Swapping side chains on a minibinder against CheD

The site on the probable chemoreceptor glutamine deamidase CheD, from Desulfuromonadaceae, poses a mixed chemical problem. Hydrophobic side chains, many of them on loops, lie among charged residues and backbone groups, so a binder has to cover greasy surface without stranding polar atoms away from water. The starting binder is a helical miniprotein of 63 residues. All structures and binding outcomes here are computational predictions, and none comes from an experiment.

Target sequence: MTPLEQLPKIYLKPGELTINEHPAEVATVLGSCVAVTLYSPRHIVGAICHAMLPQGGKRGGFKYVDGALFHMLECFERLGISRDEIEAKLFGGSDMFPVLHPTKVNTVGRQNIAMAQQLLQEEGLVPRVADVGGRQGRKLIFYPHTGEVFLKRLKKTWRDG

Starting binder sequence: MTEEEKEFAVMIFTGLLAQVEQLKGELKLEAAKILAKWAKSVDTPEAQEIYEIAEQIIKELLQ

The two are predicted to dock like this:
Amino acid sequence: MTPLEQLPKIYLKPGELTINEHPAEVATVLGSCVAVTLYSPRHIVGAICHAMLPQGGKRGGFKYVDGALFHMLECFERLGISRDEIEAKLFGGSDMFPVLHPTKVNTVGRQNIAMAQQLLQEEGLVPRVADVGGRQGRKLIFYPHTGEVFLKRLKKTWRDG
Amino acid sequence: MTEEEKEFAVMIFTGLLAQVEQLKGELKLEAAKILAKWAKSVDTPEAQEIYEIAEQIIKELLQ
Repeated sequence: MTPLEQLPKIYLKPGELTINEHPAEVATVLGSCVAVTLYSPRHIVGAICHAMLPQGGKRGGFKYVDGALFHMLECFERLGISRDEIEAKLFGGSDMFPVLHPTKVNTVGRQNIAMAQQLLQEEGLVPRVADVGGRQGRKLIFYPHTGEVFLKRLKKTWRDG
Repeated sequence: MTEEEKEFAVMIFTGLLAQVEQLKGELKLEAAKILAKWAKSVDTPEAQEIYEIAEQIIKELLQ
């Protein structure tokens, strides 16, 4: 049994993705970006992405929701993990830019949420948890060996001066 | 700035950069200028990268 303070610690930057078959602690901070977590309790494998933009197509990479999600699902498939055993969760997509008028602009946060929800649904995955939107940042800690996500809302807001 | 403050700033700049990339016209230019100003004020490699991207966007829009 490994105490949580002795787990490998990974900080996940925007545009990064990790898939873990071993115990770890993965931390990330989300504004308008979204994180999707996938977890297989049967195989004890967890994955998390930090996507910045909704759609980039086949070669866009992991800064895009579609590229990151499909890569994680492809990796799970290669590990023999079927869709029906995957637990999905979705976080982030806040509107943190009061200088822009959200009612006149479809914010990237809203687009990321919508794309993630659409793609998960198309892949037969309903998020067990969706903590999205609002105007506050989020700090997440994900444990890929249990699938647990701990979330803290950040009270700080960005102001010019 | 503390490392936590830099992390928070980069989170904000990353989100604004993503938004700028999707905007068009004068709103895109306005947002890119704000992003460049903010990113220049933070001394990290991530903020410097964002600053340079924002400046390139501004240059292209003013051509």

Every swap is in the binder. Each mutant is made from, and compared with, the working design, meaning the best one so far.

1. The first mutant changes alanine 9 to isoleucine, glutamine 22 to arginine and isoleucine 34 to arginine. Ala9 touches target Trp158, Ile34 touches target Val99, and Gln22 lies against target Leu53 and Val108 while hydrogen bonding to Gln111. The mutant ranks worse, and the start remains the working design. No reliable bound arrangement emerges. Placing two arginines beside hydrophobic target residues may be the cost, though the swaps cannot be separated.

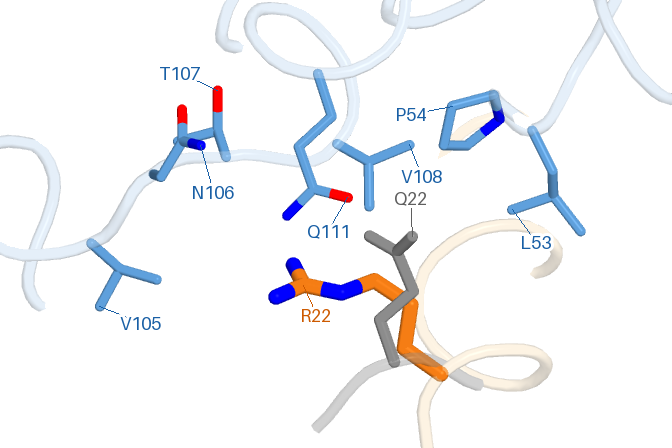
Glutamine 22 to arginine, with the old side chain in gray, the new one in orange and target residues, including Leu53, Val108 and Gln111, in blue. Only one of the repeated predictions is pictured each time, with dashes for its possible hydrogen bonds; only those that persist from model to model count as bonds in the text.

2. Next come glutamine 19 to methionine and glutamate 21 to valine, both in helix 1. Gln19 contacts target Leu100 and Val108 and hydrogen bonds to the latter's backbone, while Glu21 only grazes target Leu53. The predicted effect is strongly negative. The binder's placement is uncertain, but methionine cannot replace that hydrogen bond, which is a plausible cause.

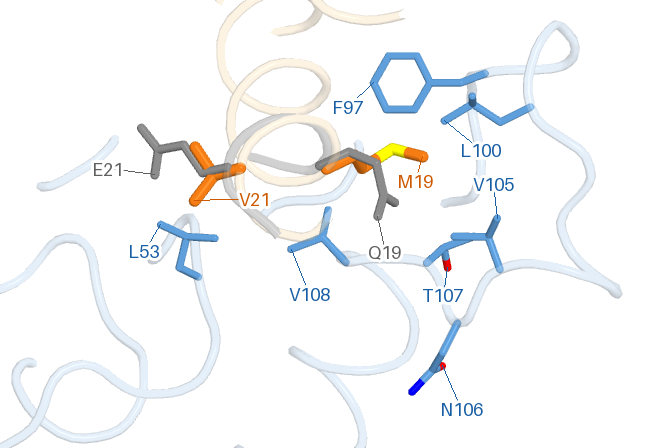
Glutamine 19 to methionine and glutamate 21 to valine, laid onto the earlier pose near target Leu53, Leu100 and Val108.

3. This mutant combines phenylalanine 8 to lysine, methionine 11 to serine and tryptophan 38 to arginine. Phe8 contacts target Met96, Leu154 and Lys156 through Trp158. Met11 covers target Val29 through Gly31, Met96 and Gly137, and Trp38 meets target Trp158 and Asp160. Predicted affinity decreases sharply, and no convincing complex forms. Losing three large hydrophobic side chains at once probably removes too much buried surface.

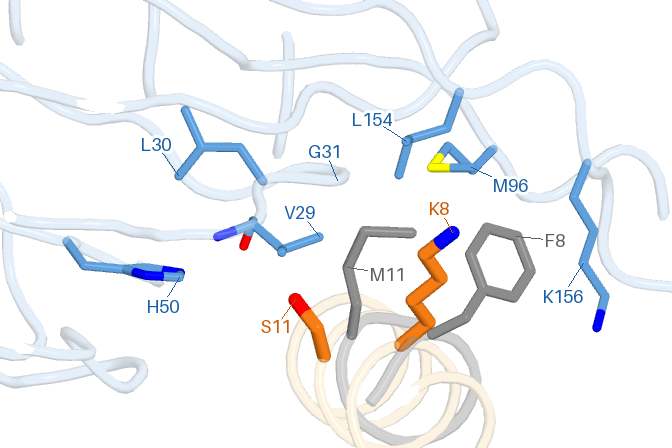
Methionine 11 to serine and phenylalanine 8 to lysine, laid onto the earlier pose near target Val29, Met96 and Leu154.

4. Here the swaps are alanine 9 to leucine, methionine 11 to aspartate and tryptophan 38 to phenylalanine. Ala9 and Trp38 both touch target Trp158, and Met11 rests on the target strand carrying Val29 and Leu30. The combination is predicted to be very damaging. There is no dependable structure to inspect, but a carboxylate against that nonpolar patch is a reasonable suspect.

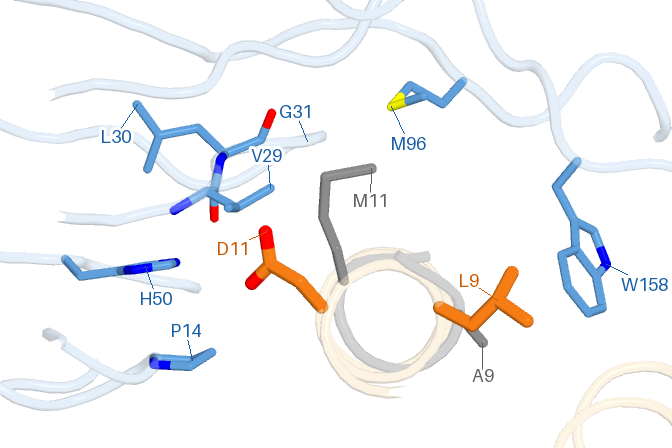
Methionine 11 to aspartate and alanine 9 to leucine, laid onto the earlier pose near target Val29, Leu30 and Trp158.

5. Glutamine 19 to glutamate is paired with alanine 31 to threonine. Gln19 sits against target Leu100 and Val108, while Ala31, in helix 2, makes no lasting contact. The mutant ranks far better and becomes the working design. Glu19 keeps both neighbors but trades the hydrogen bond with target Val108 for one with His101, and Thr31 reaches target Leu100. Binder Ile12 also gains target Phe97, although binder residues 8, 11 and 12 lose target Met96. A firmer hold around target Leu100 may explain the gain, and either swap could be responsible.

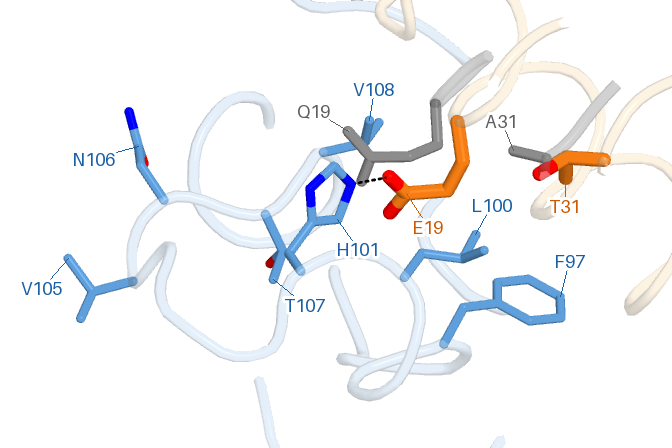
Glutamine 19 to glutamate and alanine 31 to threonine, with target Leu100, His101 and Val108.

6. The next pair is glutamate 19 to leucine and serine 41 to tyrosine. Glu19 hydrogen bonds to target His101, and Ser41 has no steady partner on the target. The pair is predicted to be strongly deleterious, and the binder cannot be placed with confidence. Leucine's lack of a polar tip may matter, as may the tyrosine's bulk.

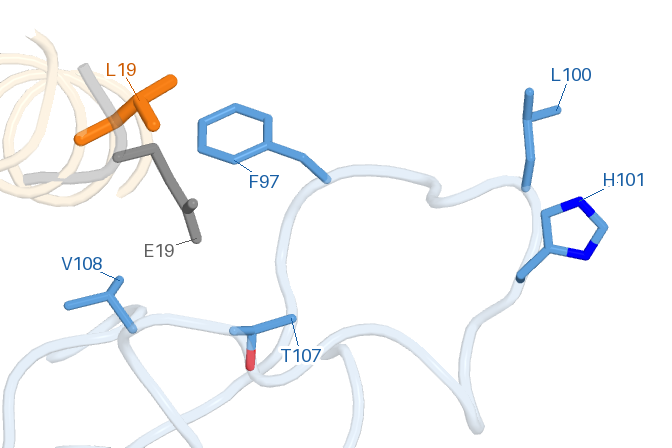
Glutamate 19 to leucine, with target Leu100, His101 and Val108.

7. This mutant carries leucine 16 to phenylalanine, glutamine 22 to leucine and threonine 31 to methionine. Leu16 touches target Phe97, Gln22 meets target Leu53, Val108 and Gln111, and Thr31 touches target Leu100. The set is predicted to be neutral and is not kept. Phe16 reaches both Phe97 and Leu100 on the target, Leu22 keeps the nonpolar contacts without the hydrogen bond, and Met31 has no steady contact. Gains and losses may cancel.

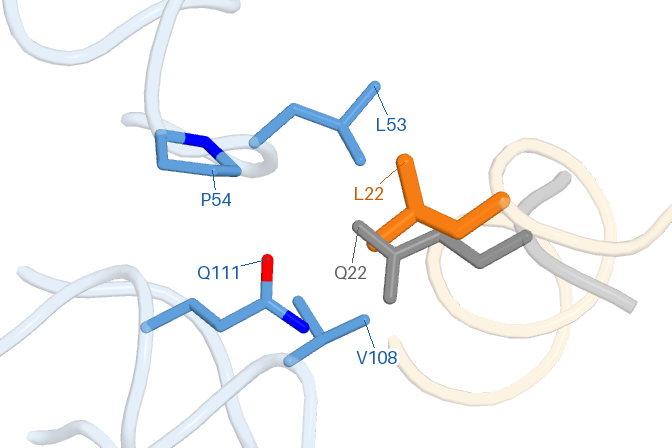
Glutamine 22 to leucine, with target Leu53, Val108 and Gln111.

8. Glycine 15 to isoleucine comes with glutamate 19 to isoleucine. Gly15 lightly brushes target Ser32 and Phe97, and Glu19 engages target Leu100, His101 and Val108. The mutant ranks far worse, with no trustworthy binding mode. A branched side chain may not fit where glycine sits, and position 19 again loses its ability to hydrogen bond.

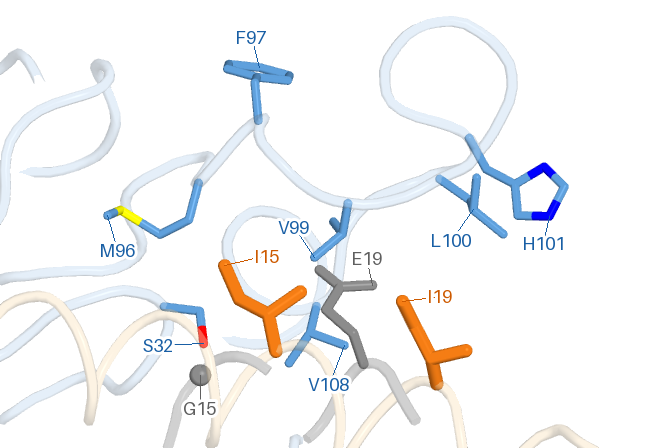
Glutamate 19 to isoleucine and glycine 15 to isoleucine, with target Ser32, Phe97, His101 and Val108.

9. The swaps are methionine 11 to leucine, leucine 16 to alanine and leucine 27 to phenylalanine. Met11 now touches target Val29 through Gly31, Gly137 and Leu154, Leu16 touches target Phe97, and Leu27 skims target Leu100. Predicted affinity decreases greatly. Leu11 exchanges target Gly137 and Leu154 for Met96, Ala16 still meets target Phe97, and Phe27 finds no stable partner. Despite some new contacts elsewhere, binder Glu7 loses its salt bridge to target Lys139. That loss and alanine's smaller surface may both contribute.

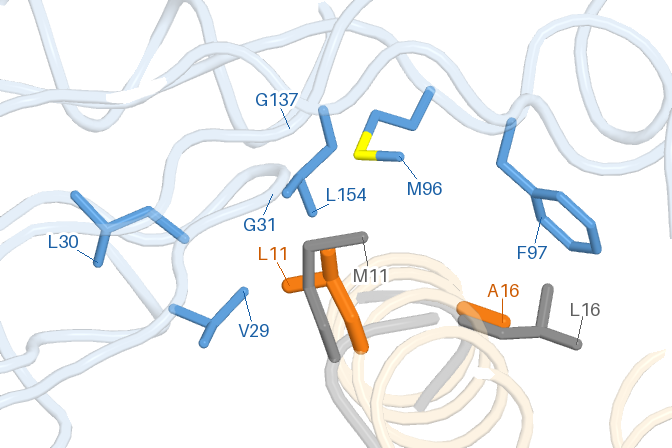
Methionine 11 to leucine and leucine 16 to alanine, with target Val29, Met96 and Phe97.

10. Leucine 16 to alanine is now combined with alanine 18 to lysine. Leu16 lies on target Phe97, and Ala18 faces target Leu53 and Val108. The predicted effect is large and negative, leaving the complex poorly defined. The pair probably thins one hydrophobic contact while pushing a long, charged side chain into another.

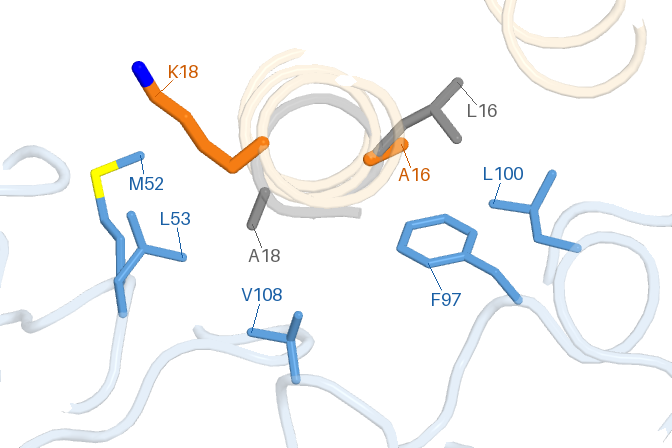
Alanine 18 to lysine and leucine 16 to alanine, with target Leu53, Phe97 and Val108.

11. This mutant changes alanine 18 to glutamine, glutamate 19 to asparagine and leucine 27 to lysine. Ala18 and Glu19 share target Val108, Glu19 bonds to target His101, and Leu27 is at the fringe of target Leu100. It ranks much worse, and its contacts cannot be read reliably. Asparagine may be too short to reach a hydrogen bond partner, or glutamine too large for position 18.

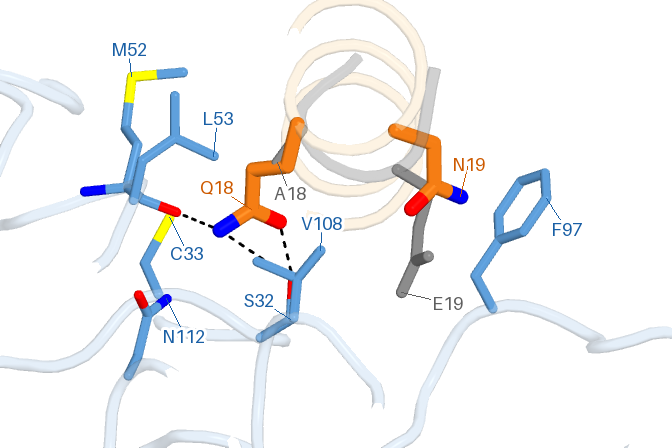
Alanine 18 to glutamine and glutamate 19 to asparagine, with target Met52, Leu53 and Val108.

12. Next are methionine 11 to histidine, leucine 16 to asparagine and glutamate 46 to histidine. Met11 covers the patch around target Val29, Leu16 meets target Phe97, and Glu46, in helix 3, forms a salt bridge with target Lys13. Together they are predicted to be highly damaging. No clear docking results, perhaps because two hydrophobic contacts become more polar while a charge pair is removed.

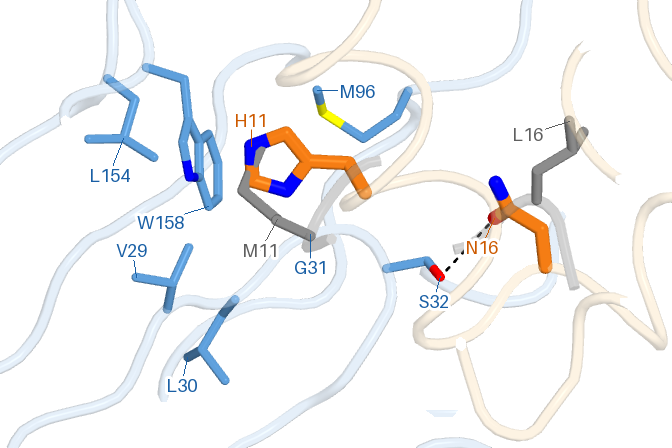
Methionine 11 to histidine and leucine 16 to asparagine, with target Val29, Gly31 and Met96.

13. This mutant combines phenylalanine 8 to aspartate, methionine 11 to phenylalanine and isoleucine 53 to lysine. Phe8 lies against target Leu154 and Lys156 through Trp158, Met11 covers the patch around target Val29, and binder Ile53 has no steady target contact. Predicted affinity increases greatly, making this the working design. The binder shifts: Asp8 touches target Val29 and forms a salt bridge with Lys139, while Phe11 lies on target Leu12, Lys13, Pro14 and Val29. Binder Glu4 also pairs with target Lys139, binder Met1 and Glu5 reach target Thr157, and binder Glu7 leaves target Tyr11 and Val29. Lys53 still makes no steady contact, so the new charge pairs and aromatic packing are the likelier causes, though no swap is tested alone.

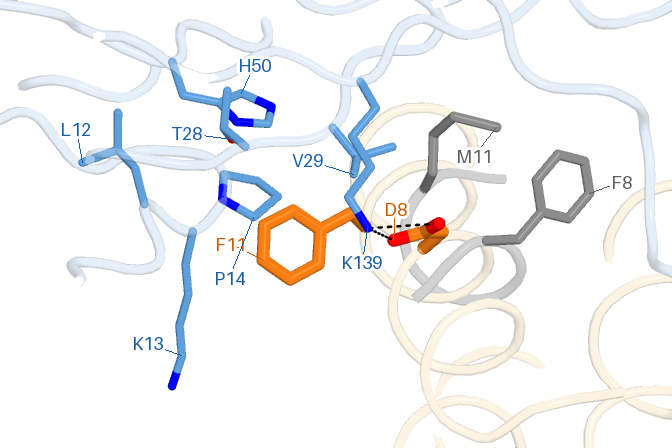
Methionine 11 to phenylalanine and phenylalanine 8 to aspartate, with target Leu12, Pro14, Val29 and Lys139.

14. Isoleucine 12 to tyrosine is paired with glutamine 22 to phenylalanine. In the shifted complex, Ile12 touches target Val29, Gly31, Met96 and Trp158, and Gln22 touches target Leu53 and Val108. The mutant ranks far worse. Tyr12 trades target Val29 for Leu154, and Phe22 keeps the same neighbors. Binder Glu19 moves its hydrogen bond from the target's Val108 backbone, its partner in the working design, to Ser32. Binder Val20 and Thr31 lose target Phe97 and Leu100, respectively. The larger rings may nudge the binder out of its seat.

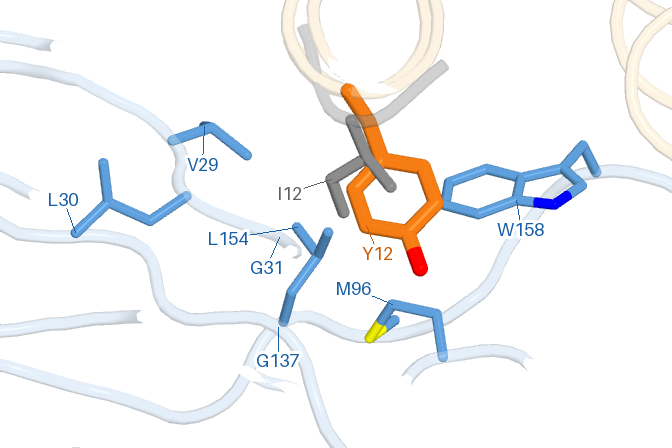
Isoleucine 12 to tyrosine, with target Val29, Met96, Leu154 and Trp158.

15. Here the swaps are leucine 16 to tyrosine, alanine 18 to leucine and lysine 37 to isoleucine. Leu16 contacts target Met96 and Phe97, Ala18 target Leu53, and Lys37 target Asp160 and Gly161. The set is predicted to be strongly deleterious. Tyr16 adds target Gly31 and hydrogen bonds to Ser94 and the Met96 backbone, Leu18 moves to target Met52, and Ile37 loses contact. Binder Met1 and Glu5 also leave target Thr157. The new hydrogen bonds apparently fail to repay the losses elsewhere.

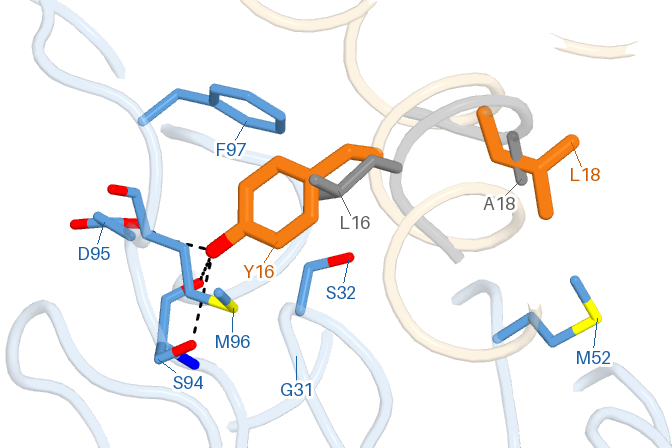
Leucine 16 to tyrosine and alanine 18 to leucine, with target Met52, Ser94, Met96 and Phe97.

16. Glutamate 5 to aspartate comes with isoleucine 12 to leucine. Glu5 touches target Thr157, and Ile12 sits among target Val29, Gly31, Met96 and Trp158. The pair is predicted to be tolerated, ranking about level, and the working design stays. Asp5 keeps its contact and Leu12 keeps all but target Gly31. Although some contacts rearrange elsewhere, preserving charge and hydrophobic character seems sufficient.

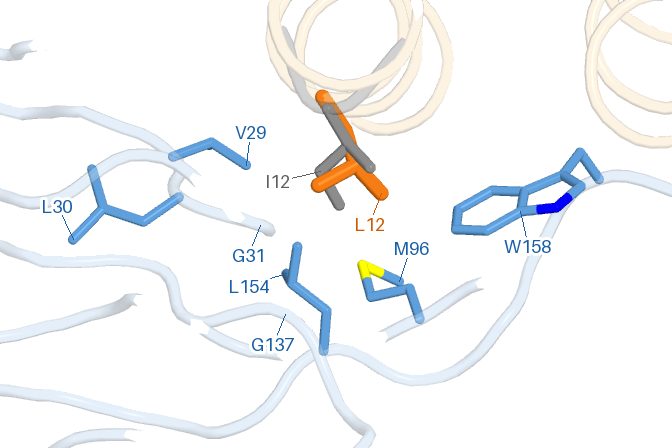
Isoleucine 12 to leucine, with target Val29, Met96 and Trp158.

17. This mutant carries phenylalanine 11 to methionine, phenylalanine 13 to methionine and threonine 31 to alanine. Phe11 covers target Leu12 through Pro14 and Val29, Phe13 meets target Trp158, and Thr31 touches target Phe97 and Leu100. The predicted effect is strongly negative, and no bound position is well supported. Flexible methionines may be poor substitutes for two flat rings, and alanine offers less surface than threonine.

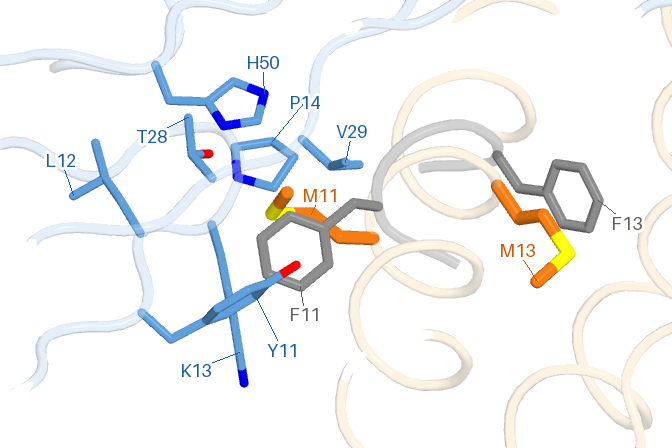
Phenylalanine 11 to methionine and phenylalanine 13 to methionine, with target Leu12, Lys13, Pro14 and Val29.

18. Leucine 16 to glutamate is paired with tryptophan 38 to phenylalanine. Leu16 rests on target Met96 and Phe97, while Trp38 spans target Phe97, Pro98, Lys156, Trp158 and Asp160, hydrogen bonding to the aspartate. Predicted affinity decreases steeply, and the geometry of the complex is left in doubt. Burying a charge at position 16 is probably costly, and phenylalanine lacks both tryptophan's reach and its hydrogen bond donor.

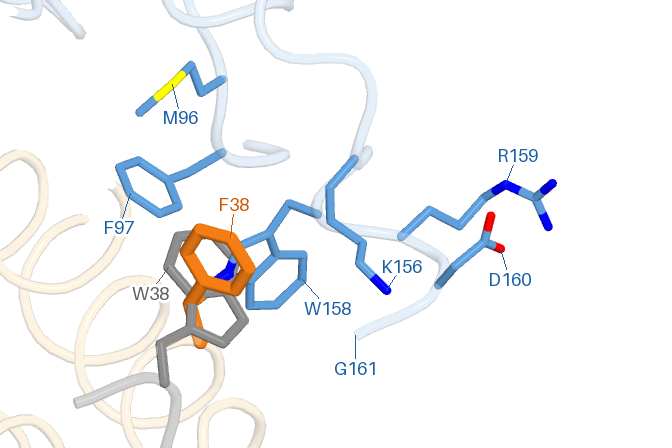
Tryptophan 38 to phenylalanine, with target Phe97, Trp158 and Asp160.

The best design overall is mutant 13, which ranks far better than the start and has a confidently predicted interface. It carries glutamine 19 to glutamate and alanine 31 to threonine from mutant 5, plus phenylalanine 8 to aspartate, methionine 11 to phenylalanine and isoleucine 53 to lysine.

Final binder sequence: MTEEEKEDAVFIFTGLLAEVEQLKGELKLETAKILAKWAKSVDTPEAQEIYEKAEQIIKELLQ

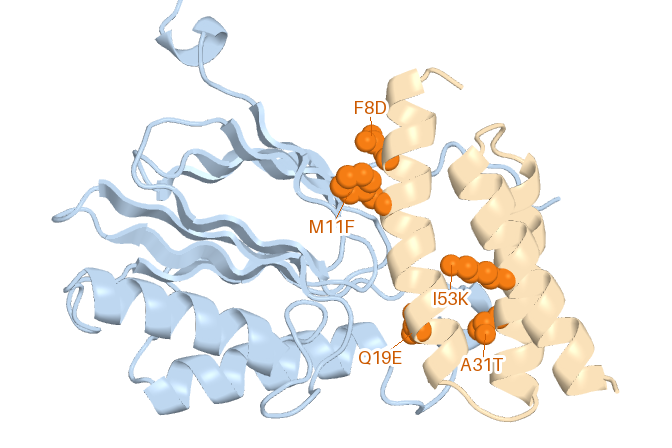
The whole final complex, with the target in pale blue, the binder in pale orange and the side chains that differ from the start as orange spheres.

Because every mutant carries several swaps, this target's preferences at single positions are inferences. Along helix 1, the predictions favor acidic residues at binder positions 4 and 8 beside target Lys139, together with phenylalanine at 11 against target Pro14 and Val29. They favor isoleucine or leucine at 12 and a sizable nonpolar residue at 16 for target Met96 and Phe97, with phenylalanine at 16 tolerated before the shift. Position 19 does best with a long, polar side chain such as glutamate, able to lie on target Val108 and still hydrogen bond. Binder Phe13 and Trp38 cover target Trp158, while binder Thr31 and Ile34 meet the stretch from target Phe97 to Leu100.

The predictions disfavor mutants with polar or charged residues at binder positions 11 or 16, alanine at 16, a nonpolar or shortened side chain at 19, added bulk at 12, 15 or 18, or a replacement for Trp38. Overall, they favor nonpolar side chains sized to fit the hydrophobic patches, with charges placed where the target offers a partner.